Mutating an antibody Fv against a PIN domain-containing protein

The target is a PIN domain-containing protein from Pseudomonadota: MLAVDTNVVVRIVANDDPEQSPRAVALFERERIFLTKTVLLETEWVLRFSYKLSRETVVCALRKVIGLQQVEVETIGVVAKALDWHEQGMDFADALHLAGSTKAIEFATFDEKLIKLAQRLQAKGIVAV

The starting Fv, with each chain numbered sequentially, is: VH: QVQLQESGPGLVKPSQTLSLTCSFSGFSPSNKNVDFGWIRQPSGKGLEWLAHILSVGLKYYNPSLKSRLTISKDTSKNQVSLKITSVTAADTAVYFCAHSDFFRFDFDYWGQGTLVTVSS VL: DIQMTQSTSSLSASVGDRVTITCRASQSIYYGVNWYQQKPGKAVKLLIYYTNRLESGVPSRFSGSGSGTDYTLTISSLQQEDFATYFCQQSYSWPYTFGQGTKLEIK

In silico complex, binder last:
């Protein structure tokens, strides 16, 4: 099993580099690939801001990548939940923090907009500081 | 407008290799993230996914048929091909090629299908 | 492998009816149920992707819902052109699998 960085994931998704994309493909064909939450978080940012993809398209792309046969994701249930919340308007970093707080009774934040959105989406255990 | 058209032999004898071709057109030059799949449907039965090739070149096969399947893409001819070796009567079906946007896990455009009969 | 089960193979309804077609996954899935329409002599058509997202050009009378293992396609007011076979498909886990289909017939 091989962990890969964000740039390897982006070469698969964007297919925009005639030298590096074939090398990323060869890697995916011979290895079982592990993706961390932080690589997925950085990938979301790169696709949104460097490739100017819409939130909808980025959520679709991340769902596609984590569903590839050779890919294993750190805590898939957390990532899937975070993608659902991100699609509905929550910042992806916030969504990963909230979904990843599985051992906590509550999640505390100063961000009142996050509190309102999390309550609307029924993300239990969020409180104001 | 995306267009897909399957082409196949119609009739194949048992033990032979079935070769299918899908011709495609109507893609924007900027749309580099297009995947293709093959699905089949035996008469009066459900749909069975066979193979998928991503725009980047990654290939995936139904594990129940994996050793018999080969998918390939020729972008210079705008064609995707599927080969199935050692066919039997169980391979008699309508064969569809389908388009998939890389960013999605669906088949948004399908060809009309081509019937292949395996008979002695 | 995740099996997708459409327990109803055939359903009779009249124009104007509200119709619900169900699909059950053999294990919990987090996303990725698609719905397709098949008519004889026509290309298969994508209706719904990612459980509840309407494909472009599909009438708004079609909707999808579900979570975990249970998913539905709803047609809010059945039209003559909606008589067809409907398939669910999961694309969450390899290999990708389809339900057996539900044929919607005129009552």
């Amino acid at each position: 099993m091989l962990a890969v960085d964000t740039n390897v994931v982006v070469r698969i998704v964007a297919n925009d580099d005639p030298e590096q994309s074939p090398r990323a493909v060869a890697l995916f064909e011979r290895e079982r690939i592990f993706l961390t939450k932080t690589v997925l978080l950085e990938t979301e940012w790169v696709l949104r801001f460097s490739y100017k993809l819409s939130r909808e398209t980025v959520v679709c792309a991340l769902r596609k990548v984590i569903g590839l046969q050779q890919v294993e994701v750190e805590t898939i249930g957390v990532v899937a939940k975070a993608l659902d919340w991100h699609e509905q308007g929550m910042d992806f970093a916030d969504a990963l923090h909230l979904a990843g707080s599985t051992k906590a009774i509550e999640f505390a934040t100063f961000d009142e907009k996050l509190i309102k959105l999390a309550q609307r989406l029924q993300a239990k255990g969020i409180v104001a500081v | 407008q995306v267009q897909l058209q399957e082409s196949g032999p119609g009739l194949v004898k048992p033990s032979q290799t079935l070769s299918l071709t899908c011709s495609f057109s109507g893609f924007s030059p900027s749309n580099k993230n297009v995947d293709f799949g093959w699905i089949r449907q035996p008469s009066g039965k459900g749909l069975e996914w066979l193979a998928h090739i991503l725009s980047v070149g990654l290939k995936y096969y139904n594990p129940s048929l994996k050793s018999r399947l080969t998918i390939s893409k020729d972008t210079s001819k705008n064609q995707v091909s599927l080969k199935i070796t050692s066919v039997t009567a169980a391979d008699t079906a309508v064969y569809f090629c389908a388009h998939s946007d890389f960013f999605r896990f669906d088949f948004d455009y399908w060809g009309q299908g081509t019937l292949v009969t395996v008979s002695s | 492998d995740i099996q997708m089960t459409q327990s109803t193979s055939s359903l009779s309804a009249s124009v104007g009816d509200r119709v619900t077609i169900t699909c059950r996954a053999s294990q919990s899935i987090y996303y990725g149920v698609n719905w397709y329409q098949q008519k004889p002599g026509k290309a298969v058509k994508l209706l719904i992707y990612y459980t509840n997202r309407l494909e472009s050009g599909v009438p708004s009378r079609f909707s999808g819902s579900g979570s975990g293992t249970d998913y539905t396609l709803t047609i809010s007011s059945l039209q003559q052109e909606d008589f067809a076979t409907y398939f669910c498909q999961q694309s969450y886990s390899w290999p990708y699998t389809f339900g057996q289909g539900t044929k919607l017939e005129i009552k």

All structures and binding effects here are predictions, not measurements, and may be mistaken.

The first design makes VH V34->D + VH R104->S + VL Y30->S, and computed binding goes up. In CDR-L1, VL Y30 lies against target G77 and A80, whereas the serine hydrogen-bonds to target D84. In CDR-H3, VH S104 gives up the arginine's contact with target C60 but keeps the backbone hydrogen bond to target K64. VH position 34 has no stable contact either way. The pose also shifts: among other changes, VH K59 gains a salt bridge to target E29 and VH Y60 loses its hydrogen bond to target Q70. No single mutation can take the credit, and all three go forward as the running best.

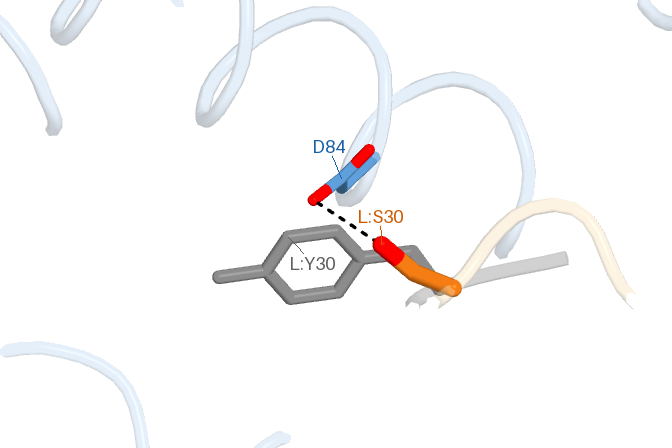
VL Y30->S beside target D84, with the old binder laid onto the new pose, the old side chain gray, the new one orange and the target blue. Dashes in these pictures mark polar contacts in a single prediction; the discussion ignores those that don't recur across predictions.

VL S91->A, in CDR-L3, is predicted to be neutral. Neither residue holds a contact with the target, so the hydroxyl seems to matter little. The running best keeps its serine.

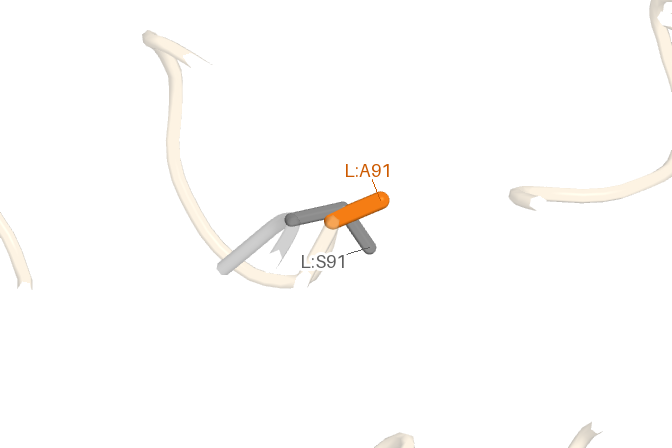
VL S91->A, with no target residue near enough to draw.

VH F102->I + VL Y31->F + VL R53->S is strongly disfavored by the calculation. The complex cannot be modelled reliably, so we can only look at what is replaced. VH F102, in CDR-H3, rests on target V13, A61 and K64, and a branched isoleucine may cover that surface less well than a flat ring. VL R53, in CDR-L2, makes a salt bridge to target E56 that serine cannot supply, while VL Y31 only grazes target E87. None of the mutations is kept.

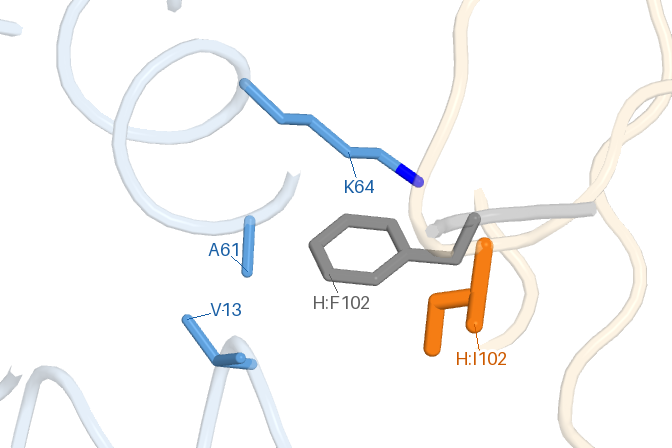
VH F102->I with target V13, A61 and K64.

With VH S55->Y + VH Y60->R + VL Y50->E, computed binding goes down sharply, again without a dependable pose. In the running best, VH Y60 of CDR-H2 leans on target L68 and hydrogen-bonds to the backbone of target K64. VH S55 brushes target N15, and VL Y50 sits at the edge of target E56, C60 and E87. A charge beside the leucine, extra bulk beside the asparagine and a glutamate between acidic residues are all plausible costs. The running best stands.

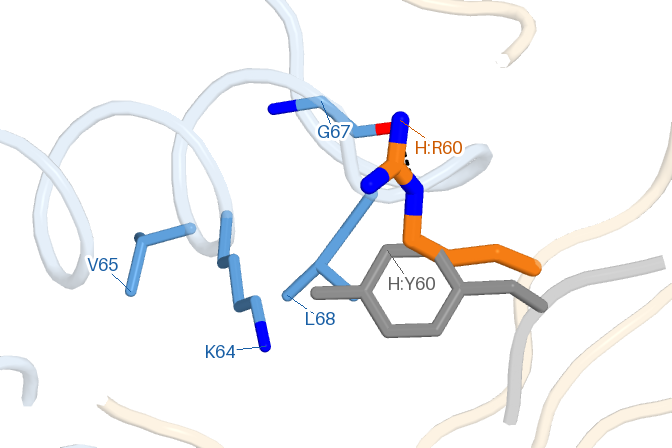
VH Y60->R with target K64, V65, G67 and L68.

VH S55->L + VH G57->P + VH K59->T, all in CDR-H2, is predicted to be highly deleterious and is dropped. Threonine cannot reproduce the salt bridge from VH K59 to target E29, and proline in place of glycine may distort the loop near that same glutamate. Leucine also replaces a small polar group near target N15. With no trustworthy model of the complex, these explanations remain guesses.

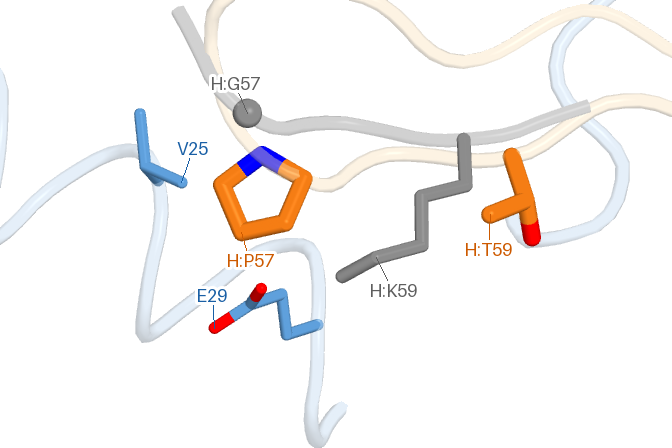
VH K59->T and VH G57->P with target V25 and E29.

The calculation strongly disfavors VH K32->N + VL Y31->W + VL R53->N. In CDR-H1, VH N32 still lies against target N15, and the large ring of VL W31 finds new packing on target R63 and I66. However, VL N53 lets go of target E56, while VH L58 leaves target L68 and VH Y60 loses its bond to the target K64 backbone. The added packing apparently cannot offset these losses, and the running best is unchanged.

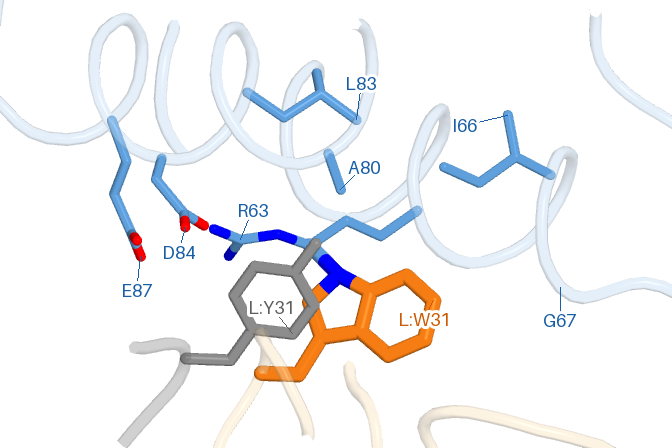
VL Y31->W among target R63, I66, A80, D84 and E87.

VH S55->R + VH Y60->H + VH Y61->H sends computed binding far down. VH R55 reaches the backbone of target V13, and VH H61 preserves a backbone hydrogen bond to target Q69. VH H60 sits on target L68 and Q69 but lacks the tyrosine's bond to target K64. Elsewhere, VH K32 loses target N15, VH K59 its salt bridge to target E29, and VH D101 its backbone bond to target K64. That suggests a disturbance spreading beyond CDR-H2, and the design is set aside.

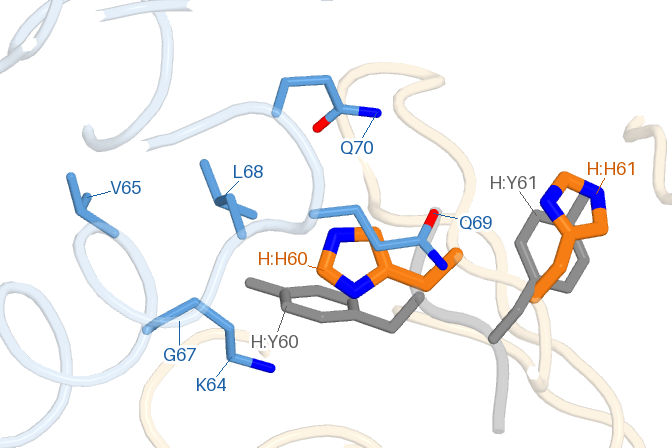
VH Y60->H and VH Y61->H with target K64, L68, Q69 and Q70.

On its own, VL R53->K is predicted to be deleterious. Lysine keeps the positive charge, yet the salt bridge to target E56 disappears. Charge alone therefore seems insufficient here: arginine reaches farther, and its guanidinium group is well shaped to pair with a carboxylate. The arginine stays.

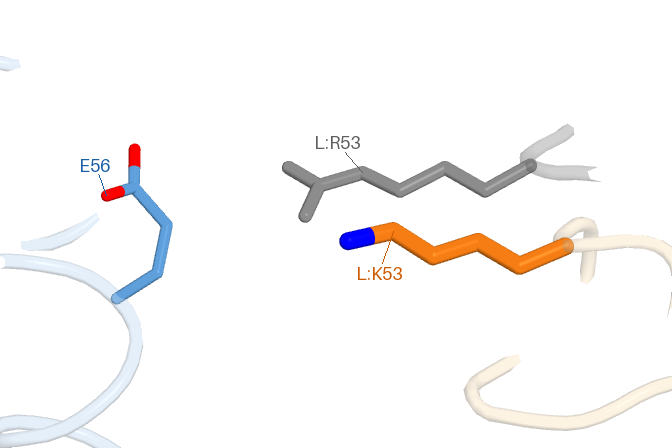
VL R53->K with target E56.

For VH Y60->G + VH F103->L + VL Y31->L, computed binding goes down steeply, and no convincing pose emerges. In the running best, VH F103 of CDR-H3 covers a largely nonpolar patch of target V13, L53, T57 and A61, which leucine may fill less completely. Glycine at VH position 60 leaves no side chain to meet target L68, while VL Y31 has little contact to lose. The mutations are discarded without our knowing which costs most.

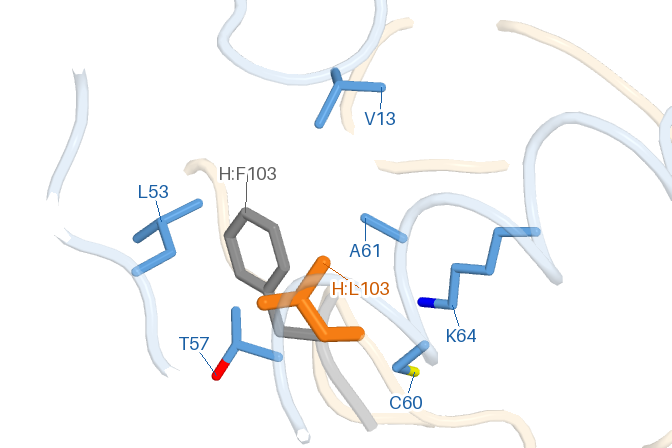
VH F103->L with target V13, L53, T57 and A61.

VL Y31->N + VL N52->S + VL E55->Q is favored by the calculation and becomes the running best. VL N31 only skims target E87 and Q88, much as the tyrosine skims target E87, and the two CDR-L2 positions have no lasting contact before or after. Removing a negative charge from a loop that faces acidic target residues might help, but the contacts themselves do not explain the gain.

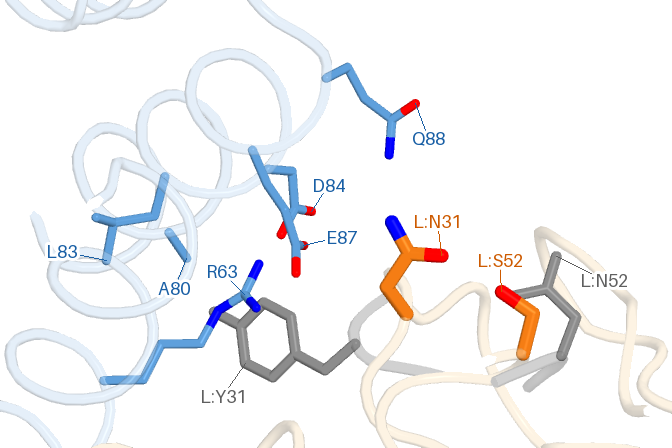
VL Y31->N and VL N52->S with target R63, D84, E87 and Q88.

Computed binding goes down with VH L58->Y. The leucine, in CDR-H2, nestles among target I12, V25, F28 and L68, all hydrophobic. Tyrosine loses target I12, adds target E29 and hydrogen-bonds to the backbone of target Q69. A compact aliphatic side chain probably fits this patch better than a long ring with a polar tip, even when that tip finds a partner. The leucine is retained.

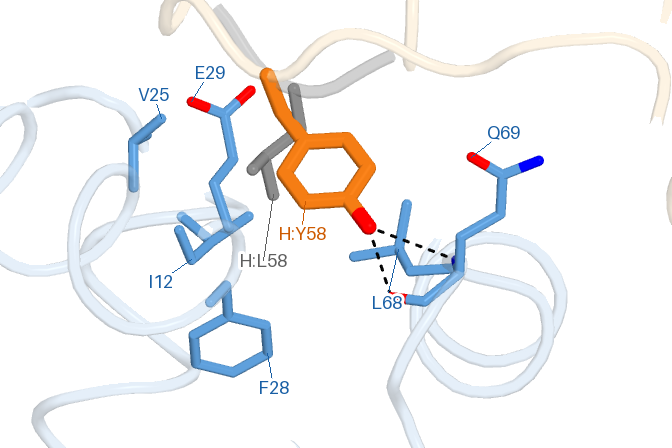
VH L58->Y with target I12, V25, F28, E29, L68 and Q69.

VH Y60->H + VH F102->Y + VL Y50->H is predicted to be severely deleterious. VH Y102 holds none of the phenylalanine's contacts with target V13, A61 and K64, perhaps because its hydroxyl is hard to accommodate on that surface. VH H60 stays on target L68 but loses the bond to the target K64 backbone. VL Y50, which now lies against target E56 and E87 and hydrogen-bonds to the latter, gives way to a histidine touching only target C60. Any of these could contribute, and none is carried forward.

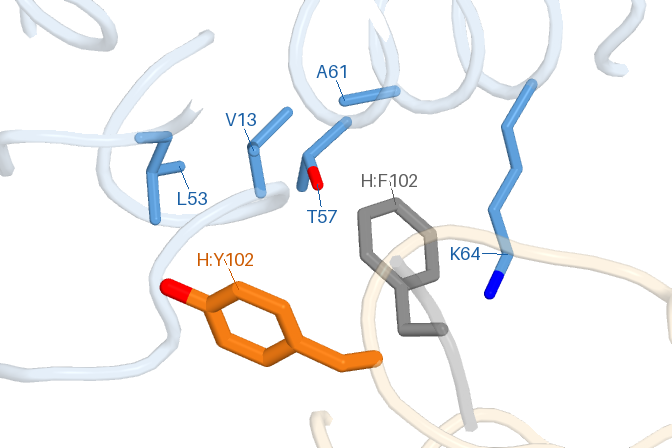
VH F102->Y with target V13, L53, T57, A61 and K64.

In CDR-H3, VH D101->I + VH S104->K + VH F105->D is disfavored by the calculation. VH D105 trades the phenylalanine's packing on target C60 for a salt bridge to target K64, but VH positions 101 and 104 lose their backbone hydrogen bonds to that lysine. The new ion pair looks like a poor exchange for the loop's existing grip, and the running best remains.

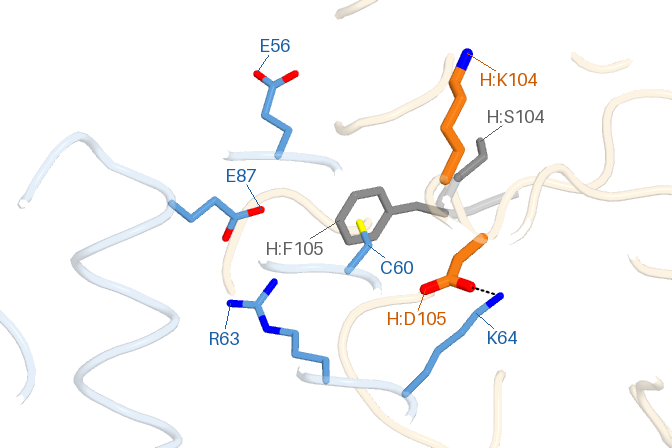
VH F105->D and VH S104->K with target E56, C60, R63, K64 and E87.

The single mutation VH Y60->V is predicted to be beneficial and joins the running best. Valine keeps the contact with target L68 and gives up the hydrogen bond to the target K64 backbone, which now bonds to VL W94. Framework residue VH K66 gains a hydrogen bond to target Q69. Meanwhile VH L58 exchanges target I12 and F28 for target E29, and VH K59 loses its salt bridge. The smaller hydrophobic side chain may let its neighbors settle more favorably, and neither the tyrosine's bond nor that salt bridge appears essential.

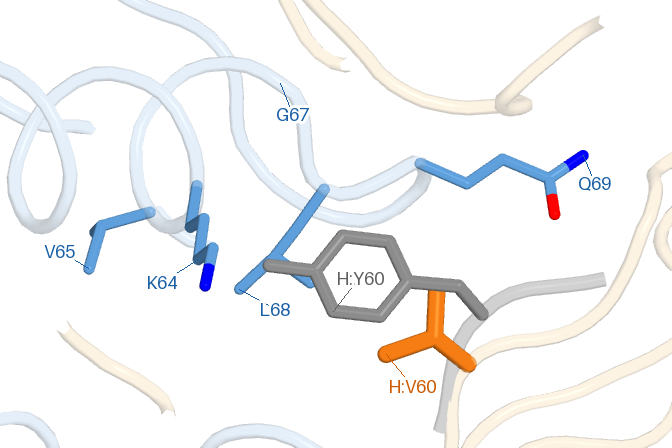
VH Y60->V with target K64, V65, G67, L68 and Q69.

VH S104->I + VL R53->K + VL Y92->N brings computed binding down a long way. VL Y92, in CDR-L3, lies across target R63 and D84 and hydrogen-bonds to the aspartate, whereas asparagine scarcely reaches target R63. VL K53 again fails to hold target E56, and VH I104 and VH D101 lose their backbone bonds to target K64. New bonds from VH S55 to target N15 and from VL S30 to target R63 seem not to compensate, so the design is left behind.

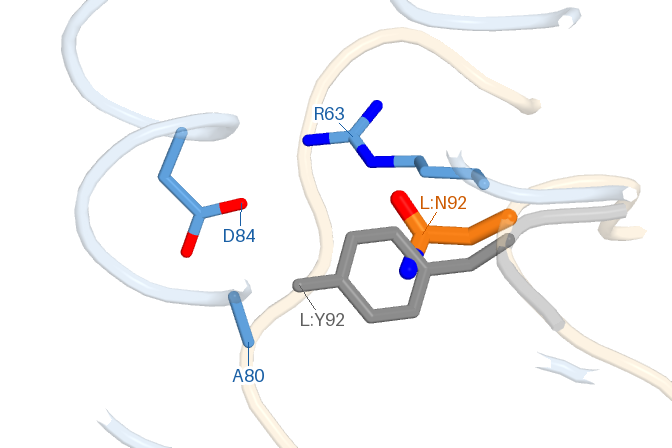
VL Y92->N with target R63, A80 and D84.

VH V60->Y + VH S104->R + VH F105->P leaves computed binding about where it is. The restored tyrosine regains its bond to the target K64 backbone and meets target G67 and L68. VH R104 keeps the backbone bond to target K64, and VH P105 still touches target C60. VH L58 returns to target I12 and F28, while VH S55 and VH V56 each lose some contact. Since valine alone is favored over tyrosine, the CDR-H3 mutations may offset the reversion, though neither is tested alone. The running best is not replaced.

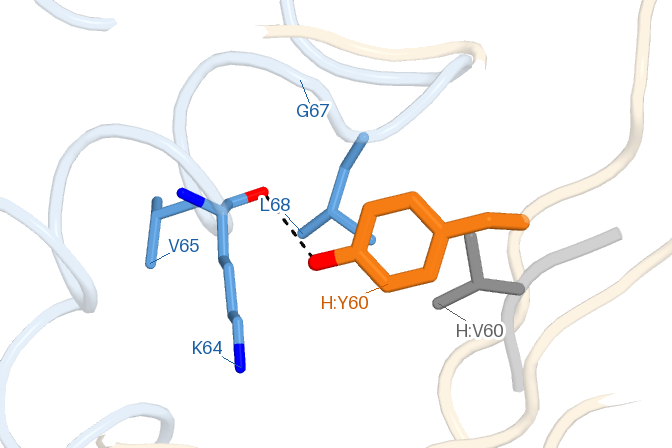
VH V60->Y with target K64, V65, G67 and L68.

The calculation disfavors VH D101->S + VH S104->E + VL S30->N. Both VH positions keep their backbone bonds to target K64. VL N30 retains the serine's hydrogen bond to target E87 and adds bonds to target Q88 and the backbone of target D84. Across the interface, though, VH K32 and VH S55 lose their hydrogen bonds to target N15. That may outweigh the local gains, but the contacts do not settle it, and the mutations are not adopted.

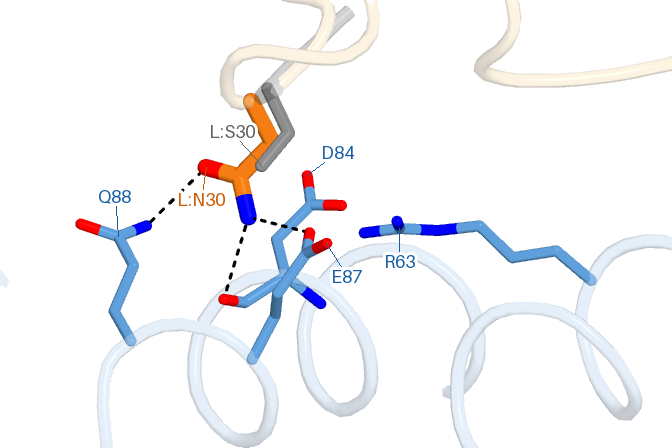
VL S30->N with target R63, D84, E87 and Q88.

The best design overall carries VH V34->D + VH Y60->V + VH R104->S + VL Y30->S + VL Y31->N + VL N52->S + VL E55->Q. The calculation strongly favors it over the start, and its interface is predicted with confidence. Its sequence is: VH: QVQLQESGPGLVKPSQTLSLTCSFSGFSPSNKNDDFGWIRQPSGKGLEWLAHILSVGLKVYNPSLKSRLTISKDTSKNQVSLKITSVTAADTAVYFCAHSDFFSFDFDYWGQGTLVTVSS VL: DIQMTQSTSSLSASVGDRVTITCRASQSISNGVNWYQQKPGKAVKLLIYYTSRLQSGVPSRFSGSGSGTDYTLTISSLQQEDFATYFCQQSYSWPYTFGQGTKLEIK

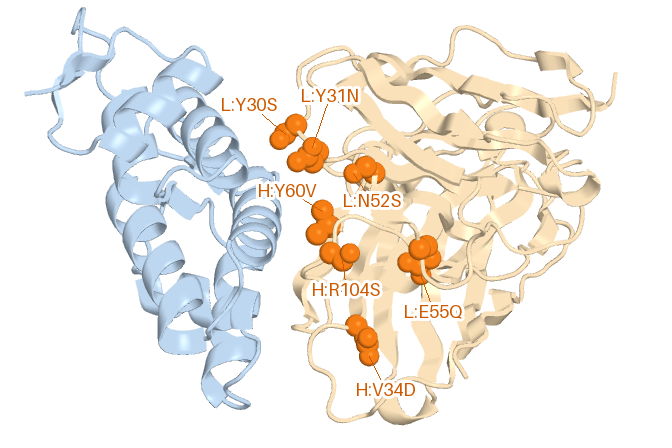
The whole final complex, with the target pale blue, the binder pale orange and the side chains that differ from the start as orange spheres.

The predictions favor a binder that surrounds target K64 with backbone hydrogen bonds from VH positions 101, 102 and 104, with VL W94 alongside, and that lays VH F102 and VH F103 over the patch around target V13 and A61. Serine or arginine appears acceptable at VH position 104, and phenylalanine or proline at VH position 105. In CDR-H2, the favored pattern is compact aliphatic side chains, VH V56, L58 and V60, over target I12, V25 and L68, with VH K32 and VH S55 bonding to target N15. Toward the target's acidic residues, it is VL R53 for target E56, and hydroxyl-bearing VL S30, Y50 and Y92 for target E87 and D84.

The clearest predicted preferences come from single mutations: arginine over lysine at VL position 53, leucine over tyrosine at VH position 58, and valine over tyrosine at VH position 60. The combined designs argue more tentatively against replacing VH F102, VH F103, VL Y50 or VL Y92, enlarging VH S55, or buying a new contact at the expense of the CDR-H3 backbone's hold on target K64.